The binder covers a surface of TraF, a sex pilus assembly protein from Burkholderia, where strands bearing a tryptophan and a lysine lie between a short helix and a loop with two adjacent prolines. The 64-residue minibinder meets this surface with its second and third helices. All structures and mutational effects described here come from computation, not from laboratory measurement.

Target sequence: MGGLVIAANVASAQLVAGASRQSAQNPAYYSGKNDGWFFYNDPKPKPPPPVVEAPPPGSAPPAPSEAAPKPKMFSVEWLRASMPKLLDNAIDNPTEENVSAYLWSQRMMLDMTDDFKSTAEKVVASDPYLNESVRVPSATFAKRDMLFAISRAKSQIVADLAKSSGLWFFFDSQCAFCKTQYSTLQRIEKNAGFTVKNISLDGAGLPGMSGFVTDKNRQVFKSFGLLVTPAVVMAVPPNRFLVVAQGAMAESDLVDKIVIAAADQQLIPKELTDLVNLEQRGILTQQDFEELRAINGDADDPKVLVKMMRNAVQGRLQ

Starting binder: MSRREREQAEILAELKALIQEADDTGNVRPAEAWLAENGHKFETPETWDVYVDWAFRQIARRAR

Computed backbone of the complex, before any changes:
Amino acid sequence: MGGLVIAANVASAQLVAGASRQSAQNPAYYSGKNDGWFFYNDPKPKPPPPVVEAPPPGSAPPAPSEAAPKPKMFSVEWLRASMPKLLDNAIDNPTEENVSAYLWSQRMMLDMTDDFKSTAEKVVASDPYLNESVRVPSATFAKRDMLFAISRAKSQIVADLAKSSGLWFFFDSQCAFCKTQYSTLQRIEKNAGFTVKNISLDGAGLPGMSGFVTDKNRQVFKSFGLLVTPAVVMAVPPNRFLVVAQGAMAESDLVDKIVIAAADQQLIPKELTDLVNLEQRGILTQQDFEELRAINGDADDPKVLVKMMRNAVQGRLQ
Amino acid sequence: MSRREREQAEILAELKALIQEADDTGNVRPAEAWLAENGHKFETPETWDVYVDWAFRQIARRAR
Repeated sequence: MGGLVIAANVASAQLVAGASRQSAQNPAYYSGKNDGWFFYNDPKPKPPPPVVEAPPPGSAPPAPSEAAPKPKMFSVEWLRASMPKLLDNAIDNPTEENVSAYLWSQRMMLDMTDDFKSTAEKVVASDPYLNESVRVPSATFAKRDMLFAISRAKSQIVADLAKSSGLWFFFDSQCAFCKTQYSTLQRIEKNAGFTVKNISLDGAGLPGMSGFVTDKNRQVFKSFGLLVTPAVVMAVPPNRFLVVAQGAMAESDLVDKIVIAAADQQLIPKELTDLVNLEQRGILTQQDFEELRAINGDADDPKVLVKMMRNAVQGRLQ
Repeated sequence: MSRREREQAEILAELKALIQEADDTGNVRPAEAWLAENGHKFETPETWDVYVDWAFRQIARRAR
């Protein structure tokens, strides 16, 4: 197992877990067992459709917007279809009339965009989920509540991990940054309840350290692919080892690294992972996208569409 | 001894016995299976020290 460390770089535990999980992940994707796919190369063919073939064969569905309705004059669709031709006419034959037709069409498109922008600003200002000022706010109460919830979720995650995981601290007694990291780890051990195992690469301890084991010839250090001290590895019985950090870092950064490593290995509930990630992302998550896509419906009504998307978020932000 | 302390003492004793058997036979599977099922129950530093020491020895041996 020499050199095998966690999945990010090396690690026999990662290798074993990765192989198994990769295979398991495919079955969830195969909801197509119910033939949700539409390349039905061989399905029982229906009787040939009637004369739908009057249009060019082989490109039938939907009927090629058969005689697509002429776009309403001065609509966005009309302008997109017409402006290139108006421009060409104005260049080829630059009469005042032809040039004016193009310039007025351009003005109209710009003004229609302004109306959209004004309405979008009002919609965003009035919707607490679209308005970043309210969701991730300058307004003190909503921002404070969200950051408090994220902080509580991180604390809960770390406390739960501490019940099932330990931290290995690799250090060298002559390493100045190791002393600082040791102090940080002592606070995490006290506050979260992690058991921290001190592993000396040179056979000596740090000031105030009550005990350590020696990694002779840096064997374990190298087997995890570690390159610098201080280093922190999270040990998850029976045989998972996750490189959390290399180099010294502040307590909050180290906690974030612990949470990230655990989330990557699916050691924490997805709901807590999603909550912690809200600070860094939009309001909809990958799970929300999957749930929304699973809804079978043809809702074209804007109010219904908005309600569906808003409902996906509301339960997670209570 | 409280009920909780008794349970943790039993966990420690079982872990030590499984480690001793693994060291004696070279077969680590019983200890690994037990750890996968019971490792979340560890509440005392002594149990963690016993596990970590054993895990460290296994990794160091594989790294040779």

Each mutant is made from the working design, the best so far, and compared with it. Mutations are always in the binder, and residues numbered above 64 belong to the target.

## Mutant 1: Ala63

The first mutant has leucine in place of Ala63, which rests against target Gln219 from helix 3. Predicted affinity is essentially unchanged, and alanine stays. Leucine also reaches Ser223, but extra contact at this edge appears to add little.

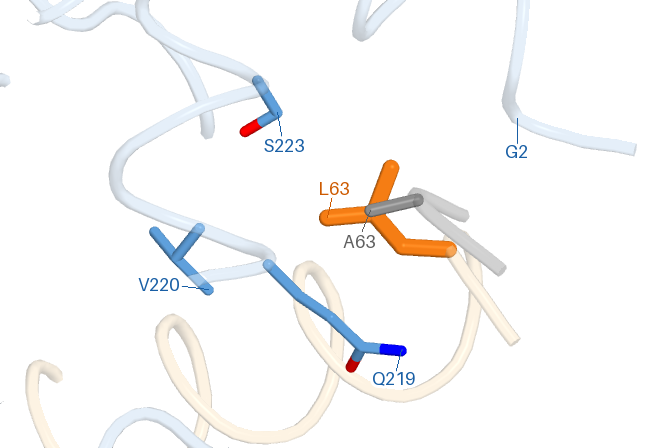
Leucine (orange) in place of Ala63 (gray), with target residues including Gln219, Val220 and Ser223 in blue. Dashes in these pictures mark polar contacts in a single prediction; the description keeps to bonds found in a majority of the models.

## Mutant 2: Tyr51

Leucine goes in place of Tyr51, a helix 3 residue that lies against target Pro237 and hydrogen-bonds to the Pro238 backbone. Predicted binding is weaker, so tyrosine remains. The mutant cannot be placed reliably on the target, but losing the ring and its hydroxyl plausibly loosens the hold on the proline loop.

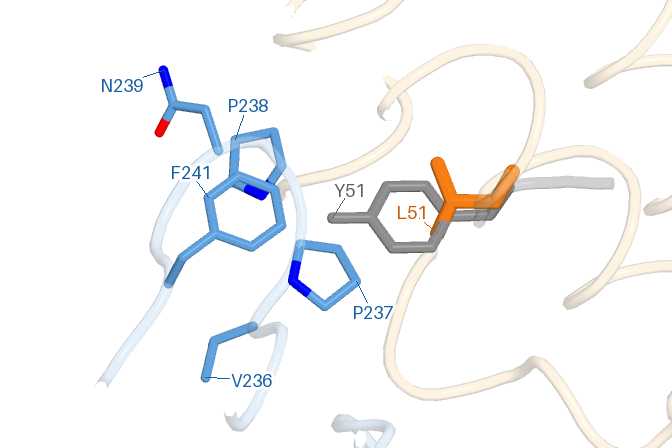
Leucine in place of Tyr51, with target Pro237, Pro238 and Phe241.

## Mutant 3: Ile59

Phenylalanine in place of Ile59 alters a helix 3 contact with target Trp168, Val220, Phe224 and Phe241. The mutant underperforms in silico and is set aside. Phenylalanine touches the same residues, but binder Val52 and Ala55 lose Trp168. Despite new contacts elsewhere, the ring may be too bulky for the helix to sit well.

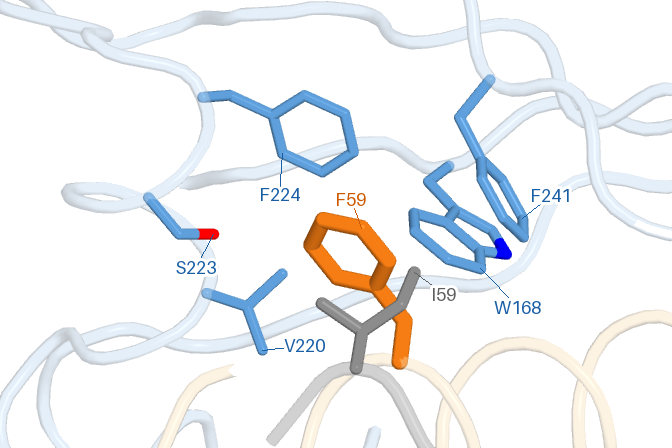
Phenylalanine in place of Ile59, with target Trp168, Val220, Phe224 and Phe241.

## Mutant 4: Tyr51

This mutant carries valine in place of Tyr51, the partner of target Pro237 and Pro238. Predicted affinity falls sharply, and the mutation is dropped. No dependable binding arrangement emerges. Valine, like leucine, lacks the hydroxyl, and its shorter reach may explain the larger loss.

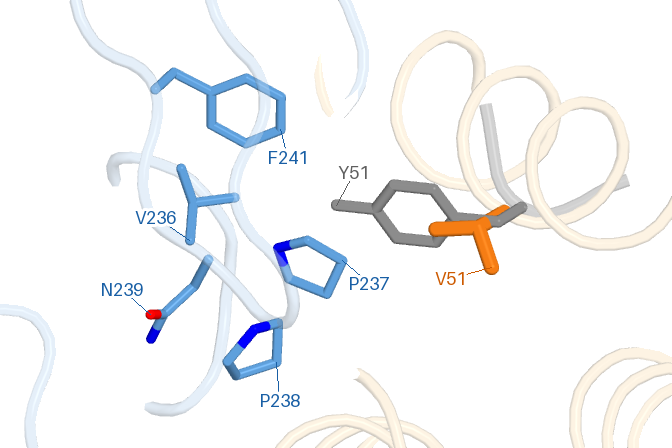
Valine in place of Tyr51, with target Pro237, Pro238 and Phe241.

## Mutant 5: Ile59

Threonine is tested in place of Ile59, which sits among target Trp168, Val220, Phe224 and Phe241. Predicted affinity rises sharply, and this becomes the working design. Threonine keeps all these partners except Phe241. Elsewhere, binder Glu32 gains a hydrogen bond to Asn239, Trp48 reaches Lys163 and Tyr51 reaches Ala235, while Val52 and Ala55 stop packing against Trp168. Although the patch is hydrophobic, a smaller side chain may let the whole binder settle better.

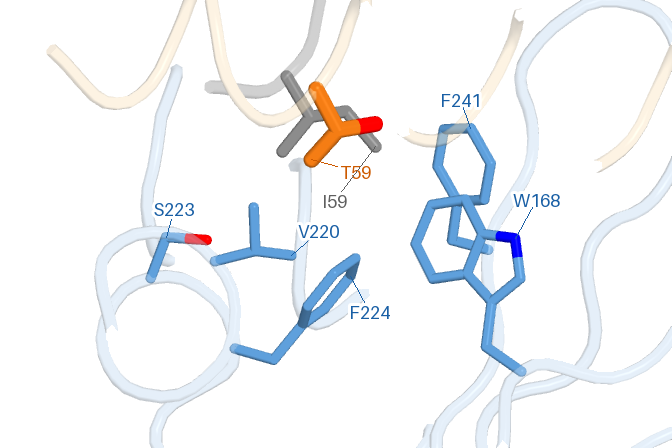
Threonine in place of Ile59, with target Trp168, Val220, Phe224 and Phe241.

## Mutant 6: Gly39

Alanine in place of Gly39 adds a methyl group to a helix 2 residue that only grazes target Lys163. The mutation is expected to help and is carried forward. Alanine contacts Pro237, although binder Tyr51 loses Ala235 and a hydrogen bond to the Val236 backbone. The methyl probably fills space beside the proline and may also steady the helix.

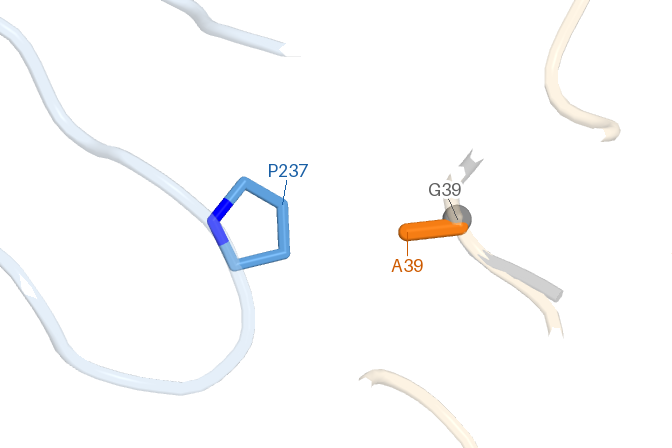
Alanine in place of Gly39, with target Pro237.

## Mutant 7: Ala55

Here valine stands in place of Ala55, which faces target Phe241 from helix 3. Predicted affinity is lower, so alanine is retained. Valine touches both Trp168 and Phe241, but the binder shifts, separating its Glu32 from Asn239 and its Ala36 from Pro238. The added bulk seems to lever helix 2 away from the loop.

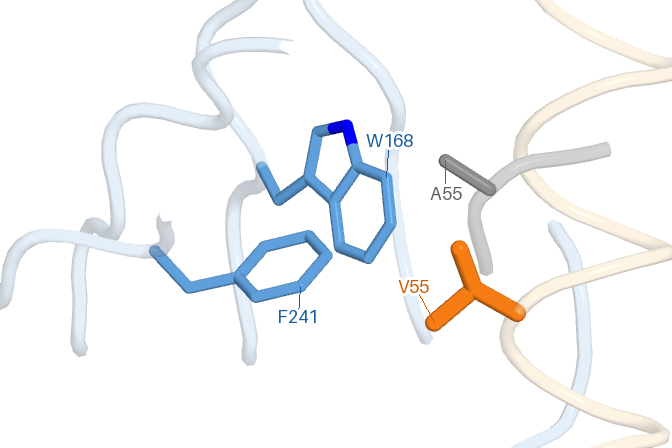
Valine in place of Ala55, with target Trp168 and Phe241.

## Mutant 8: Thr59

Isoleucine in place of Thr59 restores the starting residue where threonine meets target Trp168, Val220 and Phe224. Predicted binding is much weaker, and threonine stays. Isoleucine regains Phe241, but binder Val52 loses its contact with Gly166 and its backbone hydrogen bond to Trp168. This supports the inference that bulk at position 59 disturbs seating along the strand.

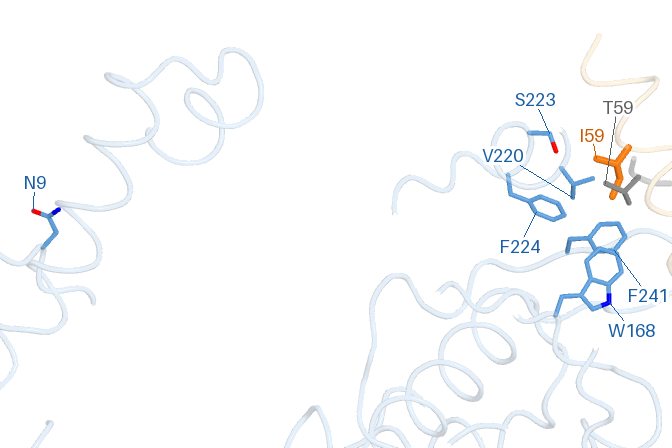
Isoleucine in place of Thr59, with target Trp168, Val220, Phe224 and Phe241.

## Mutant 9: Phe56

Glutamine goes in place of Phe56, whose ring extends from helix 3 across target Trp168, Ile199, Val213, Asp215 and Val220. The mutation is expected to hurt greatly and is discarded. The modelled complex is too uncertain to assign contacts, but a flexible polar amide is probably a poor substitute on this largely nonpolar patch.

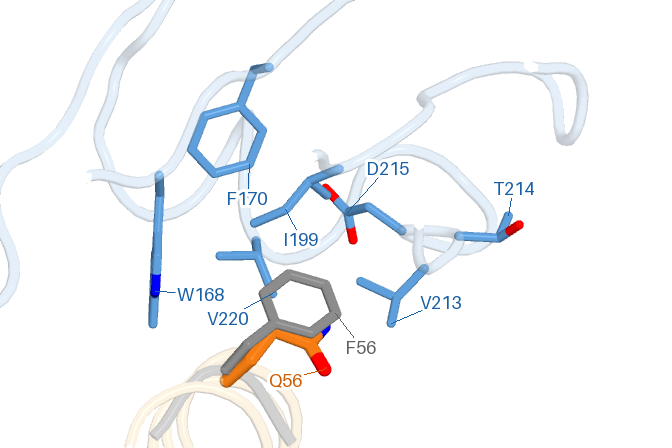
Glutamine in place of Phe56, with target Trp168, Ile199, Val213 and Val220.

## Mutant 10: Arg29

Glutamate in place of Arg29 reverses a charge on helix 2, at a position with no consistent target contact. The mutant performs about the same in silico and is not adopted. Glutamate finds no lasting partner either, which likely explains the indifference.

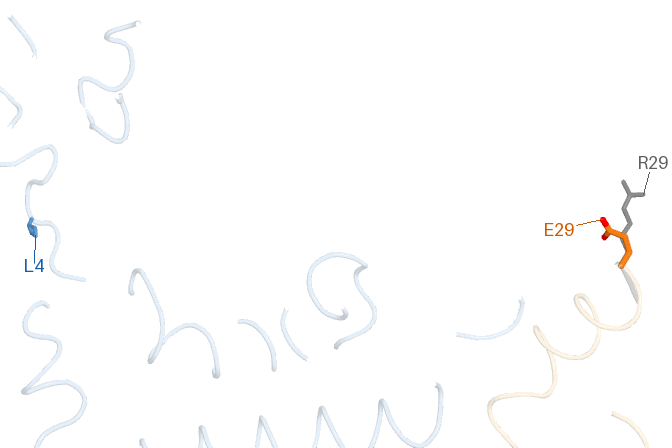
Glutamate in place of Arg29, with target Leu4.

## Mutant 11: Asp53

This mutant has alanine in place of Asp53, a helix 3 residue that lies against target Lys197 and forms a salt bridge with it. Predicted affinity falls steeply, so aspartate is kept. Alanine scarcely reaches the lysine. The cost could reflect lost charge pairing, lost packing or both.

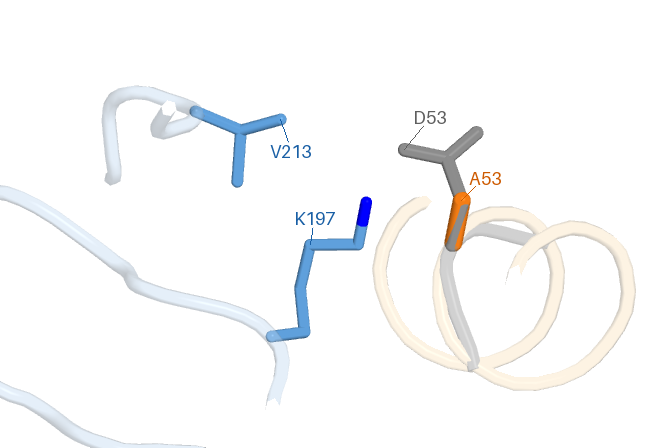
Alanine in place of Asp53, with target Lys197 and Val213.

## Mutant 12: Arg29

Aspartate is placed on helix 2 in place of Arg29, which has no stable partner on the target. Predicted binding holds level, leaving the working design as it is. Aspartate also stays unengaged, suggesting that charge here matters little to the interface.

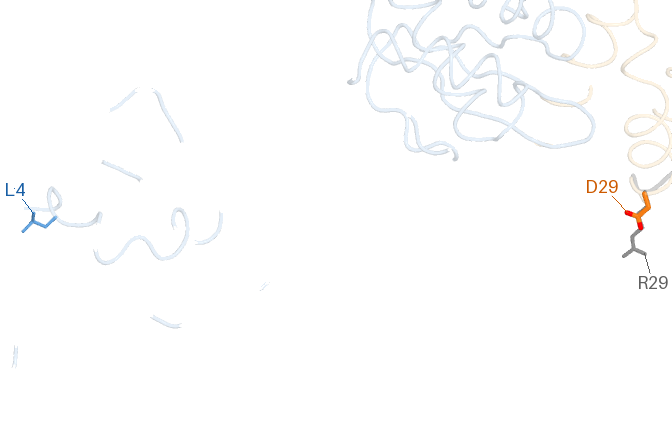
Aspartate in place of Arg29, with target Leu4.

## Mutant 13: Val52

Leucine in place of Val52 lengthens a helix 3 residue that contacts target Gly166 and Lys197 and makes a backbone hydrogen bond to Trp168. The mutant outperforms the working design in silico and replaces it. Leucine preserves these interactions and adds packing against Trp168 and Thr195. Binder Trp48 trades Lys163 for Gly166, and Phe56 reaches Thr214. The longer side chain probably covers the strand surface more fully.

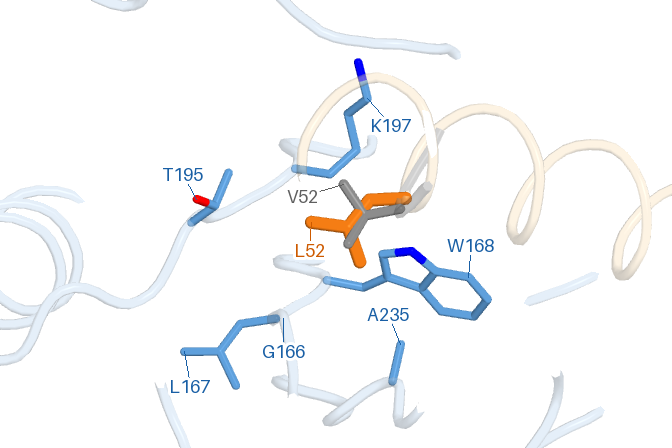
Leucine in place of Val52, with target Gly166, Trp168, Thr195 and Lys197.

## Mutant 14: Leu35

Lysine is tested in place of Leu35, which leans from helix 2 onto target Pro237 and Pro238. Predicted affinity falls, and leucine remains. Lysine keeps Pro238 and hydrogen-bonds to its backbone, but loses Pro237, while binder Glu32 releases Pro238 and Asn239. The new bond apparently cannot make up for the poorer fit around the loop.

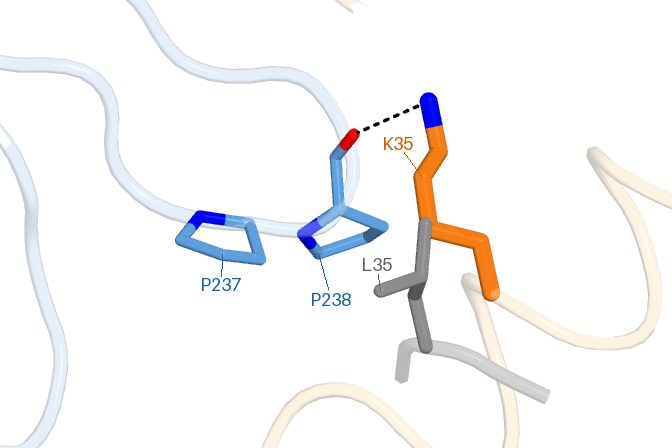
Lysine in place of Leu35, with target Pro237 and Pro238.

## Mutant 15: Arg64

Glutamine in place of Arg64 changes the binder's C-terminal residue, which only brushes target Gln219. Predicted affinity hardly moves, so arginine stays. Glutamine makes the same glancing contact, suggesting that the chain end contributes little.

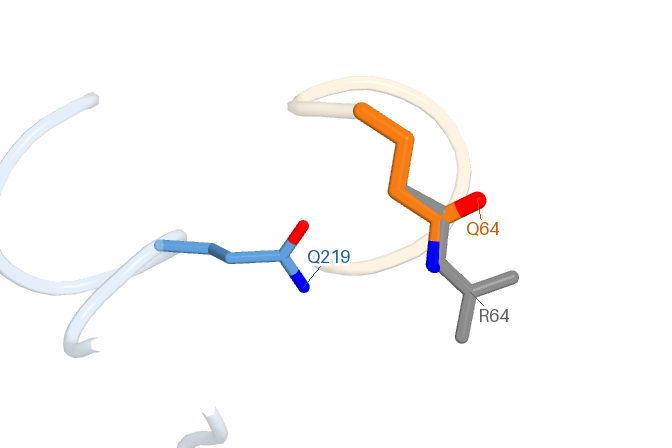
Glutamine in place of Arg64, with target Gln219.

## Mutant 16: Asp53

Isoleucine goes in place of Asp53, which engages target Lys197 through packing and a salt bridge. Predicted binding is about the same, and aspartate is retained. Isoleucine lies against Lys197 without a salt bridge, and binder Thr59 loses Trp168. Set beside the alanine result, this suggests that packing can substitute for charge pairing, although alanine was tested before Leu52 was introduced.

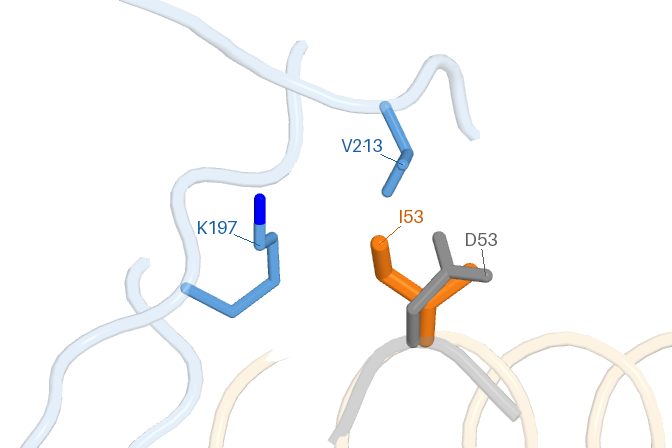
Isoleucine in place of Asp53, with target Lys197 and Val213.

## The resulting design

The best design has alanine in place of Gly39, leucine in place of Val52 and threonine in place of Ile59. Its predicted binding is much stronger than that of the starting binder, and its interface is modelled with confidence.

Final binder: MSRREREQAEILAELKALIQEADDTGNVRPAEAWLAENAHKFETPETWDVYLDWAFRQTARRAR

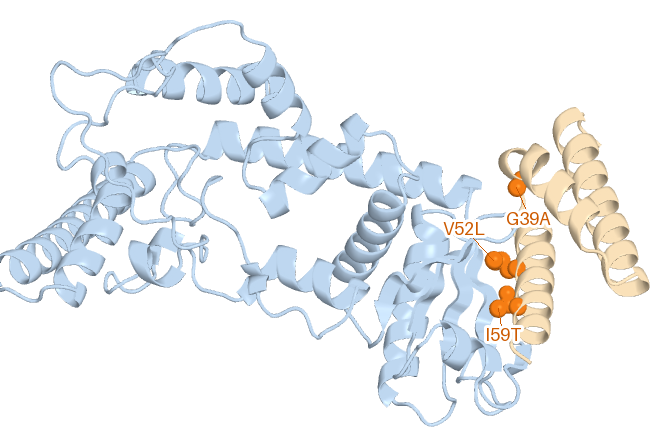
The final complex, with the target in pale blue, the binder in pale orange and the side chains of binder Ala39, Leu52 and Thr59 as orange spheres.

## What TraF wants from a binder

The predictions favor two aromatic anchors on helix 3: Phe56 on the nonpolar patch around target Trp168, and Tyr51 on the Pro237–Pro238 loop. Between them, leucine suits position 52 better than valine. Position 53 appears to need a side chain that reaches Lys197, either acidic or sizeable and nonpolar. On helix 2, nonpolar Leu35 and Ala39 are favored against the prolines. Binder Glu32, Trp48 and Asp49 also line the modelled interface but remain untested, while the mutations tried at positions 29, 63 and 64 make little difference.

The predictions also favor compact residues facing the target's aromatic cluster, with alanine at 55 and threonine at 59, even though larger ones touch more of the target. They argue against added bulk at those positions, aliphatic replacements for Tyr51, a polar amide at 56, lysine at 35 and trimming position 53 to alanine.